Designing a minibinder against the DUF402 domain-containing protein from Gemella

Target sequence: MYRGERPKKGDVVKIIAYKHDGSIHRIWHKNVVLEADEQVLILANNRTLVTENDGRTWVTKEVALVYFHNECWFNIICMFREDGVHYYSNLSSPFAYDVDGVKYIDYDLDIKKYPDGKYFLLDEDEYNQNKVRYKYGEKIDKILKYNVNKLQEWIDKNHGALAPDFADVWLENYEKIMGEDQNVKRKI

Starting binder: MARKRDITREEIEELLDEYKIKDEEFRNFGRNLFDIAEKNGIDVRGLILFIVQFARKAEKEIFKIQ

Predicted starting complex, target first:
């Protein structure tokens, strides 16, 4: 998982999503590390540059938390919107980290959970097309389908980033780090 | 032993063997990723370590599912 250079709280790193063929899917350019331990990596971004697979760029408008777990075949994004927290969970490879940033392979499927608790599995058509296009093997397909069920279980049982207090706790952590950078001009 | 920035096809096979990636589906993933990274001038050294970690976790996951 880490290549001997574990990210530290406050570090600014890229998140790089690939497709199964190694091509770039998407890059989030600046993400602040909030927590990094043996299993879990939590980052936040706000107004960060995003590069799409066709080279288009845009800037995010909302605060997001990004949750990785080294044994999960998904990652979870908490988006803070006016009507509450939206959760975008991507089926993926487990993450890795190196000098380039946080890396994972995107596997098309995602689950969107709304503030009212309803959630939906999305992009099954895209997944079926990409399975052929990128030649996902039967073992990868089996792993991803198993992990759709695992992610649904996490949502149903409020595990990990789906815990009721997770978003508020880590948003506050992020705000403190950003405020400390602004206000800490001399040490105590 | 880092000889060059470029990795040959033979060196990919050696890395897959060194990291004990036995499953042919996951070995083929590594070969394909190498080919694409090489074509696009991407530093294969960084990607191959990612591939190794992915392959190990995939083998563990498929074993657990069975």
């Amino acid at each position: 998982m880490y290549r001997g250079e574990r990210p530290k709280k406050g570090d600014v790193v890229k998140i790089i999503a690939y497709k199964h063929d190694g091509s770039i899917h998407r890059i989030w350019h600046k993400n602040v590390v909030l927590e990094a331990d043996e299993q879990v990596l939590i980052l936040a971004n706000n107004r960060t540059l995003v590069t799409e697979n066709d080279g288009r760029t845009w800037v995010t408008k909302e605060v997001a938390l990004v949750y990785f777990h080294n044994e999960c075949w998904f990652n979870i994004i908490c988006m803070f919107r006016e009507d509450g927290v939206h959760y975008y969970s991507n089926l993926s490879s487990p993450f890795a980290y190196d000098v380039d940033g946080v890396k994972y392979i995107d596997y098309d499927l995602d689950i969107k959970k709304y503030p009212d608790g309803k959630y939906f599995l999305l992009d099954e058509d895209e997944y079926n097309q990409n399975k052929v296009r990128y030649k996902y093997g039967e073992k990868i397909d089996k792993i991803l389908k198993y992990n759709v069920n695992k992610l649904q279980e996490w949502i149903d049982k409020n595990h990990g980033a789906l815990a009721p207090d997770f978003a508020d706790v880590w948003l506050e952590n992020y705000e403190k780090i950003m405020g400390e950078d602004q206000n800490v001009k001399r040490k105590i | 032993m880092a000889r060059k920035r470029d990795i040959t096809r033979e060196e990919i096979e050696e890395l897959l063997d060194e990291y004990k990636i036995k499953d042919e589906e996951f070995r083929n993933f590594g070969r394909n990723l190498f080919d694409i990274a090489e074509k696009n001038g991407i530093d294969v050294r960084g990607l191959i370590l990612f591939i190794v970690q992915f392959a190990r976790k995939a083998e563990k996951e498929i074993f657990k599912i069975q």

All structures and binding effects described here are predicted by computer, not measured in a laboratory.

1. What does I36Y+I42M do? Binder I36, in helix 2, touches target D21, while loop residue I42 has no steady partner. Prediction: Computed affinity increases, and this mutant becomes the working design. Y36 spans target D21, G22 and S23, and M42 grazes target Y18 and G22. Broader coverage of this loop may help, though neither substitution is tested alone.

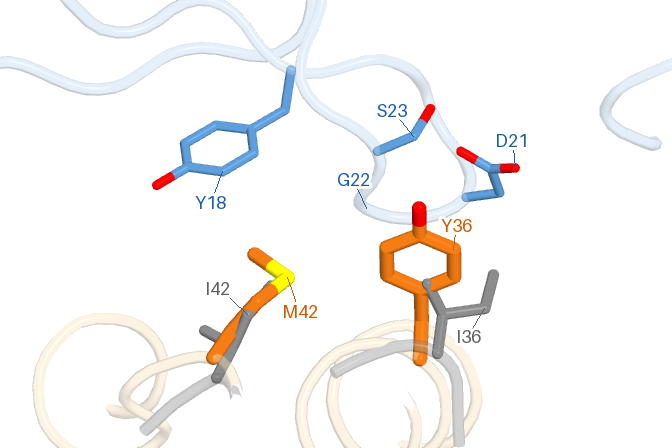
I36Y+I42M, with old side chains gray, new ones orange, and target Y18, D21, G22 and S23 blue. The close-ups each come from a single predicted structure, whose polar contacts are dashed; the description keeps to bonds found in a majority of the models.

2. How does E18D+Y19Q+Y36R+F54L fare? The helix 1 pair makes little contact, Y36 covers target D21 to S23, and F54 in helix 3 sits among target W73, S93, I105, Y107 and I140. Prediction: It underperforms in silico. R36 keeps only target D21, and L54 loses target Y107 and I140, suggesting that the rings provide useful packing.

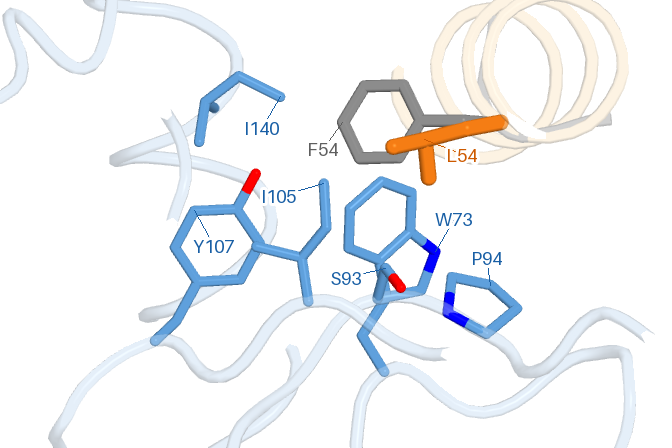
F54L among target W73, S93, I105, Y107 and I140.

3. What follows from L33M+G46N+Q53E+I62Y? Binder L33 touches target G22, the G46 loop backbone bonds to target K103, Q53 grazes target A96, and I62 meets target K139, K142 and I143. Prediction: A modelled gain, so all four carry forward. M33 adds target Y18, and N46 hydrogen-bonds to target D100; either could contribute. E53 has no steady partner, and Y62 keeps target K139 and I143.

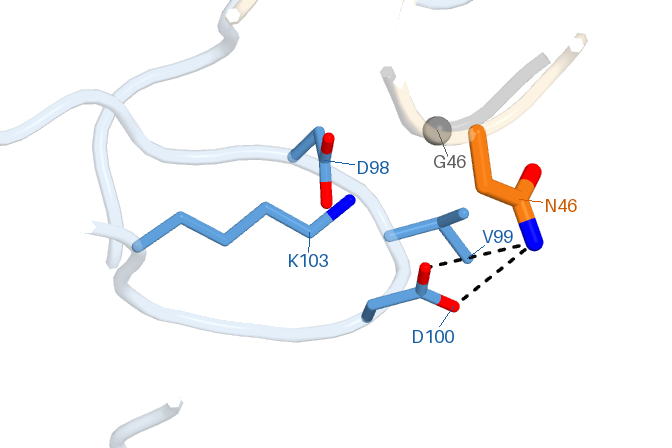
G46N beside target D98, V99, D100 and K103.

4. What about E53K+I65Y in helix 3? Binder E53 lacks a steady contact, while I65 rests on target K142, I143 and Y146. Prediction: Computed affinity decreases sharply. K53 finds no partner, and Y65 retains only target Y146. The ring may fit this helix poorly, although the charge reversal could also matter.

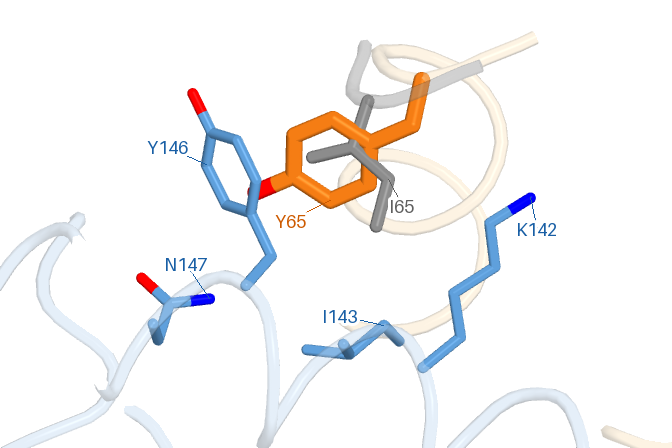
I65Y beside target K142, I143 and Y146.

5. What does I48Y+F54L change? Binder I48 has no steady partner, while F54 occupies the largely hydrophobic patch around target I105. Prediction: A modelled loss. Y48 adds no contact, and L54 again loses target Y107 and I140, so leucine is probably too small here.

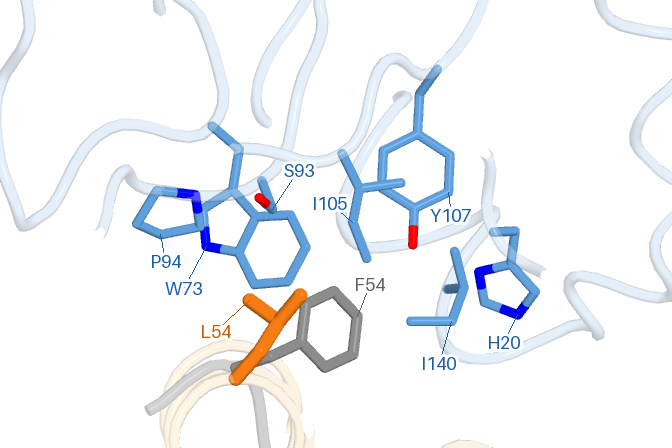
F54L with target W73, I105, Y107 and I140.

6. How does R45I+K57Y compare? Binder loop residue R45 lacks steady contacts; K57 in helix 3 touches target P94 and bonds to the target N70 backbone. Prediction: The pair is expected to be very harmful. I45 stays unengaged, and Y57 touches target M1 and P94 but loses the hydrogen bond, a possible cause.

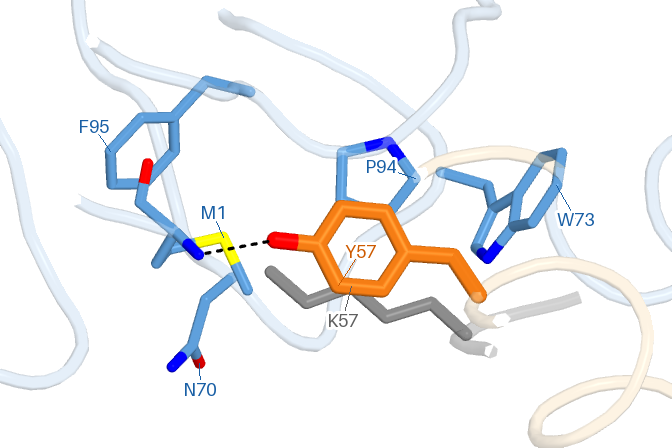
K57Y near target M1, N70 and P94.

7. What happens with K57Y+Y62W? Binder K57 engages target N70 and P94, and Y62 lies against target K139 and I143. Prediction: A large computed loss. Y57 bonds to the backbone of target M1 and F95, and W62 adds target K142, but binder K60 loses its salt bridge to target E71. Both K57Y mutants point toward lysine, without isolating it.

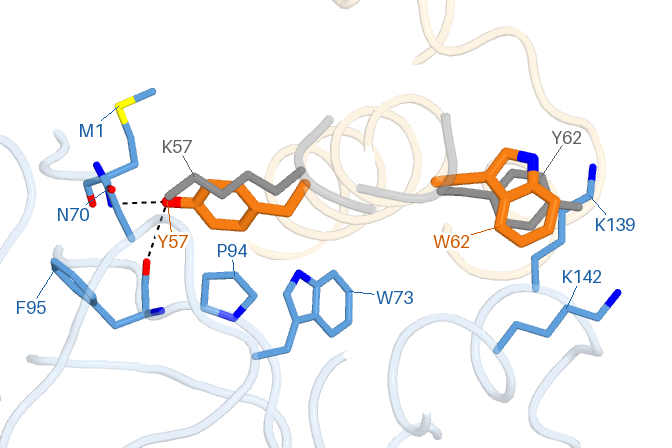
K57Y+Y62W with target M1, N70, F95, K139 and K142.

8. What is the effect of E25Y+Y62E? Binder E25, in helix 2, bonds to the backbone of target K139 and I140; Y62 touches target K139 and I143. Prediction: The mutant greatly underperforms in silico. Y25 bonds to the target Y136 backbone instead, and E62 loses target I143. Glutamate at 25 probably suits the exposed backbone NH groups where this target helix begins.

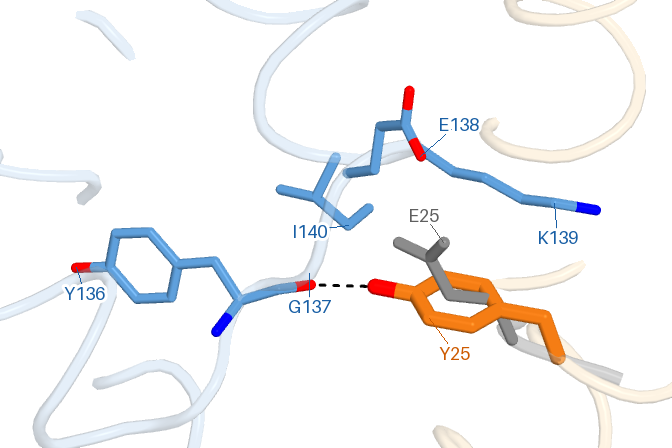
E25Y beside target Y136, G137, K139 and I140.

9. How does F26I+I65V fare? Binder F26, in helix 2, contacts target K139, I140 and I143; I65 contacts target K142, I143 and Y146. Prediction: Modelled affinity decreases steeply. I26 has no steady partner, and V65 reaches only target Y146. The smaller side chains seem to leave this helix poorly covered.

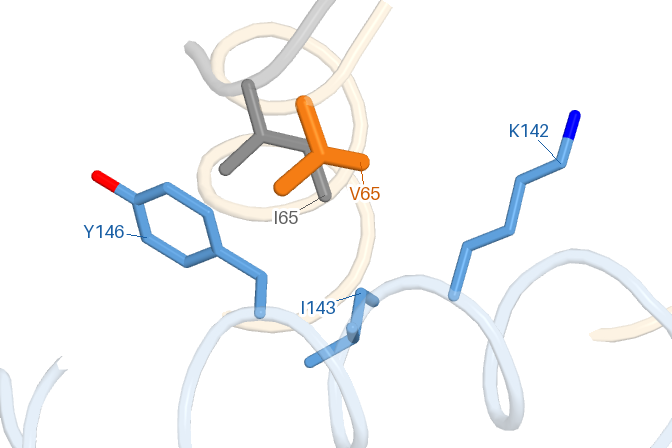
I65V facing target K142, I143 and Y146.

10. What does D23N+F26M+Y36F+A58S do? Binder loop residue D23 forms a salt bridge with target K139, which F26 also touches. Y36 covers target D21 to S23, and A58 meets target W73. Prediction: A large modelled loss. N23 and M26 both disengage, F36 loses target G22, and S58 keeps target W73. A looser hold around target K139 is a likely cause.

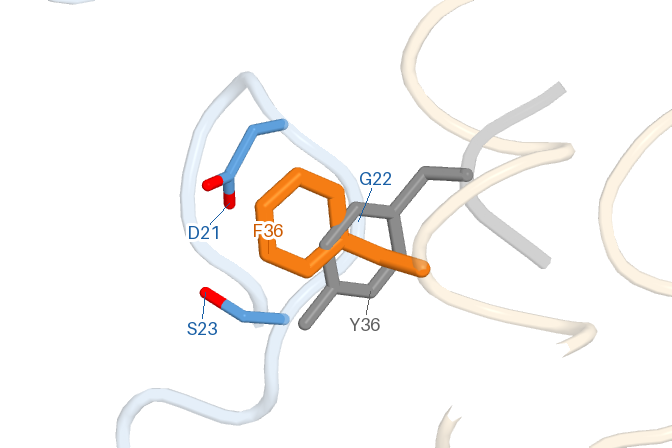
Y36F beside target D21, G22 and S23.

11. What about F26W+I48V+A58P+E61L? Binder F26 and E61 share target I143, A58 and E61 share target W73, and E61 bonds to target N147; I48 is unengaged. Prediction: Computed affinity decreases greatly. No reliable binding arrangement emerges, so contacts cannot explain why. Proline may disrupt helix 3.

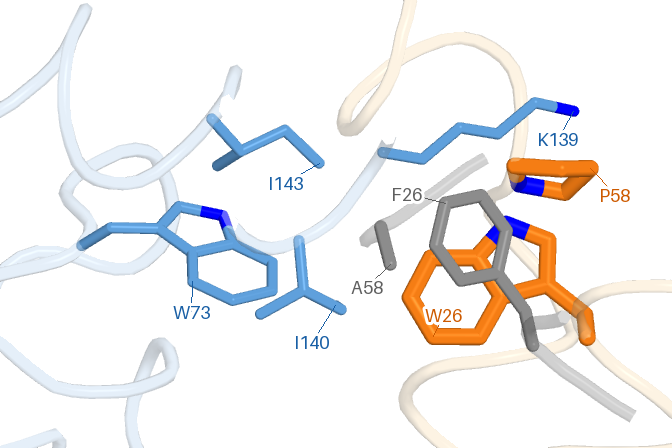
F26W+A58P with target W73, K139, I140 and I143.

12. What follows from L47N+F63N? Binder loop residue L47 leans on target Y18, while F63 in helix 3 has no steady partner. Prediction: This mutant outperforms the working design in silico and replaces it. N47 hydrogen-bonds to target Y18 and K103, and N63 stays unengaged. Binder N32 and L49 gain bonds to target H20 and D98 respectively, while N46 releases target D100. A small polar side chain plausibly suits 47, though F63N may contribute.

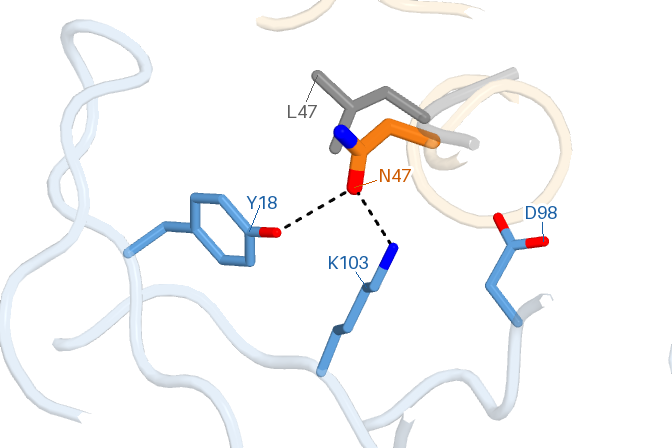
L47N with target Y18, D98 and K103.

13. How does D23Y+M33Y+E53Q+A58Q compare? Binder D23 pairs with target K139, M33 touches target Y18 and G22, E53 now meets target M1 and A96, and A58 faces target W73. Prediction: The set is expected to be very harmful. The binder cannot be placed reliably, so crowding or a lost salt bridge is only a guess.

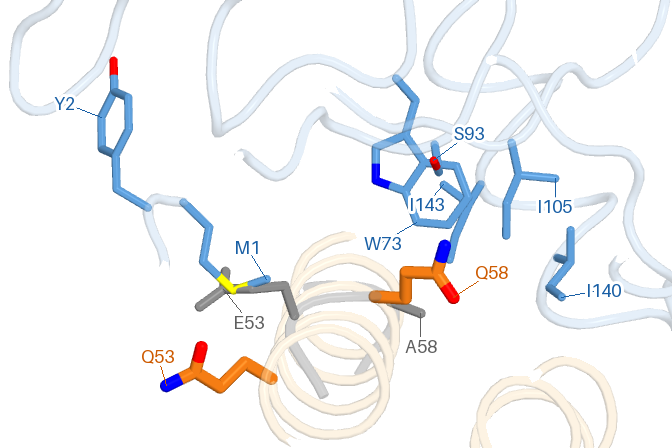
E53Q+A58Q near target M1, Y2 and W73.

14. What does E61R+Y62F change? Binder E61 touches target W73 and I143 and bonds to target N147; Y62 touches target K139 and I143. Prediction: Computed affinity is about unchanged, and the working design stays. R61 bonds to the target E71 backbone and touches target I143 and Y146, perhaps compensating for lost contacts. F62 keeps both partners, so the hydroxyl seems dispensable.

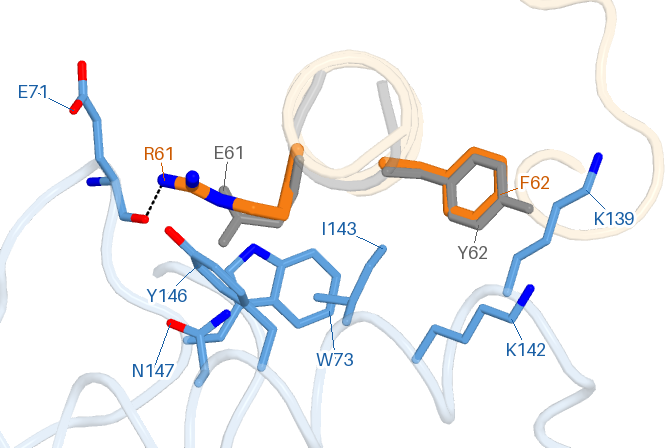
E61R+Y62F among target E71, K139, I143, Y146 and N147.

15. What happens with N32R+Y36L+F50A+R56L? Binder N32 and Y36 line the target loop from H20 to S23. In helix 3, F50 nestles among target Y18, A96, K103, Y104 and I105, and R56 grazes target M1. Prediction: A computed loss. A50 contacts only target D98, R32 nears the like-charged target K135, L36 shifts to target D21, and L56 is unengaged. Lost packing and repulsion may both count.

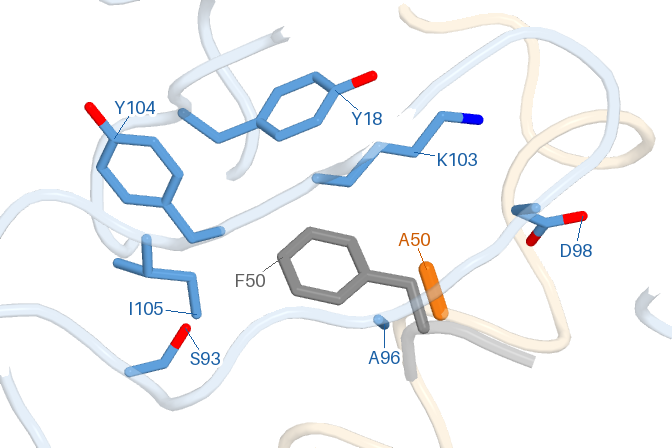
F50A among target Y18, A96, D98, K103 and I105.

16. How does E25Y+F26Q+K57M+E61M fare? Binder E25 and F26 engage target K139 and I140, while K57 and E61 bond to target N70 and N147 respectively. Prediction: It underperforms severely in silico. Y25 moves to target H20, Q26 disengages, and both methionines pack without hydrogen bonds. Helix 2 appears to slip from its anchor.

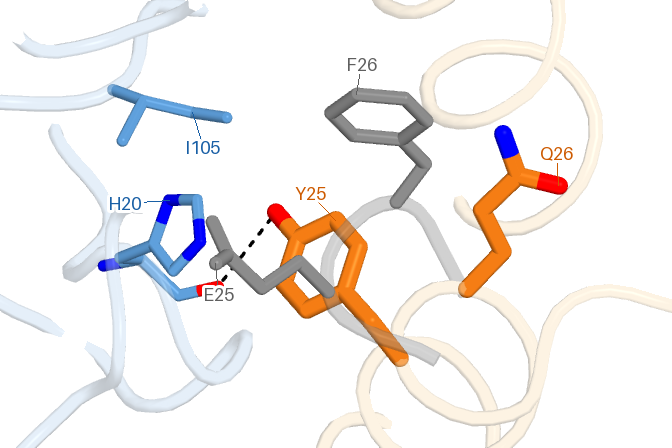
E25Y+F26Q near target H20 and I105, with the old binder overlaid on the new pose.

17. What is the effect of E25Y+M33K+I48E+R56K? Binder E25 bonds to the target backbone from E138 to I140, M33 touches target Y18 and G22, and I48 and R56 make only glancing contacts. Prediction: Modelled affinity decreases sharply. Y25 bonds to the backbone of target Y136 and I140, K33 to that of target H20, and E48 pairs with target R3; K56 is unengaged. These bonds apparently cannot replace the old contacts.

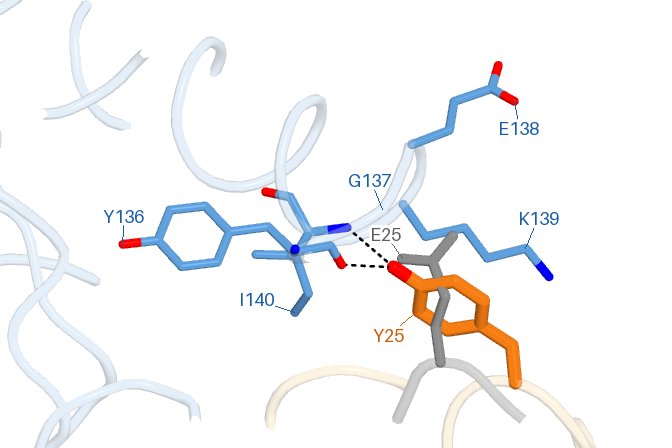
E25Y against target Y136, E138, K139 and I140.

18. What does I48Y+Y62E do? Binder I48 grazes target D98, and Y62 rests on target K139 and I143. Prediction: The pair is expected to be harmless, but is not kept. Y48 still grazes target D98, while E62 loses target I143 and forms a salt bridge with target K139, perhaps an even trade. This points toward E25Y as the main liability in mutant 8.

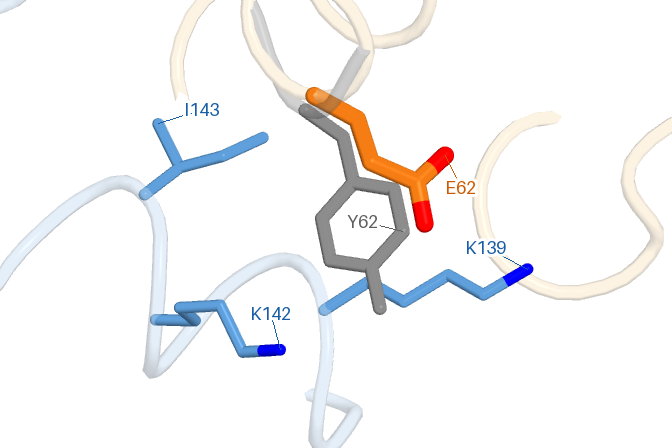
Y62E beside target K139, K142 and I143.

The best design combines mutants 1, 3 and 12, giving L33M+I36Y+I42M+G46N+L47N+Q53E+I62Y+F63N, a large predicted gain over the start.

Final binder: MARKRDITREEIEELLDEYKIKDEEFRNFGRNMFDYAEKNGMDVRNNILFIVEFARKAEKEYNKIQ

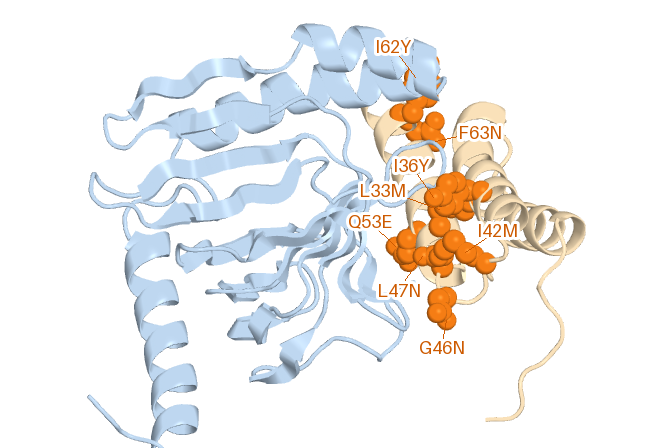
The final complex, with the target pale blue, the binder pale orange and substituted side chains as orange spheres.

What does this target want from a binder? Substitutions always come in groups here, so each preference is an inference. The predictions favor phenylalanines at binder positions 26, 50 and 54, covering the surface around target I105, I140 and I143. They also favor acidic D23 and E25, which meet the charge of target K139 and the backbone at the start of its helix.

Around this core, the predictions favor binder M33 and Y36 along target Y18 to S23, a polar N47 bonding to target Y18 and K103, K57 reaching the target N70 backbone, and I65 against target K142, I143 and Y146. Binder positions 48, 61 and 62 look more tolerant. The predictions argue against tyrosine at binder positions 25 or 57, shrinking the core rings, and replacing D23, A58 or I65, even when new contacts appear.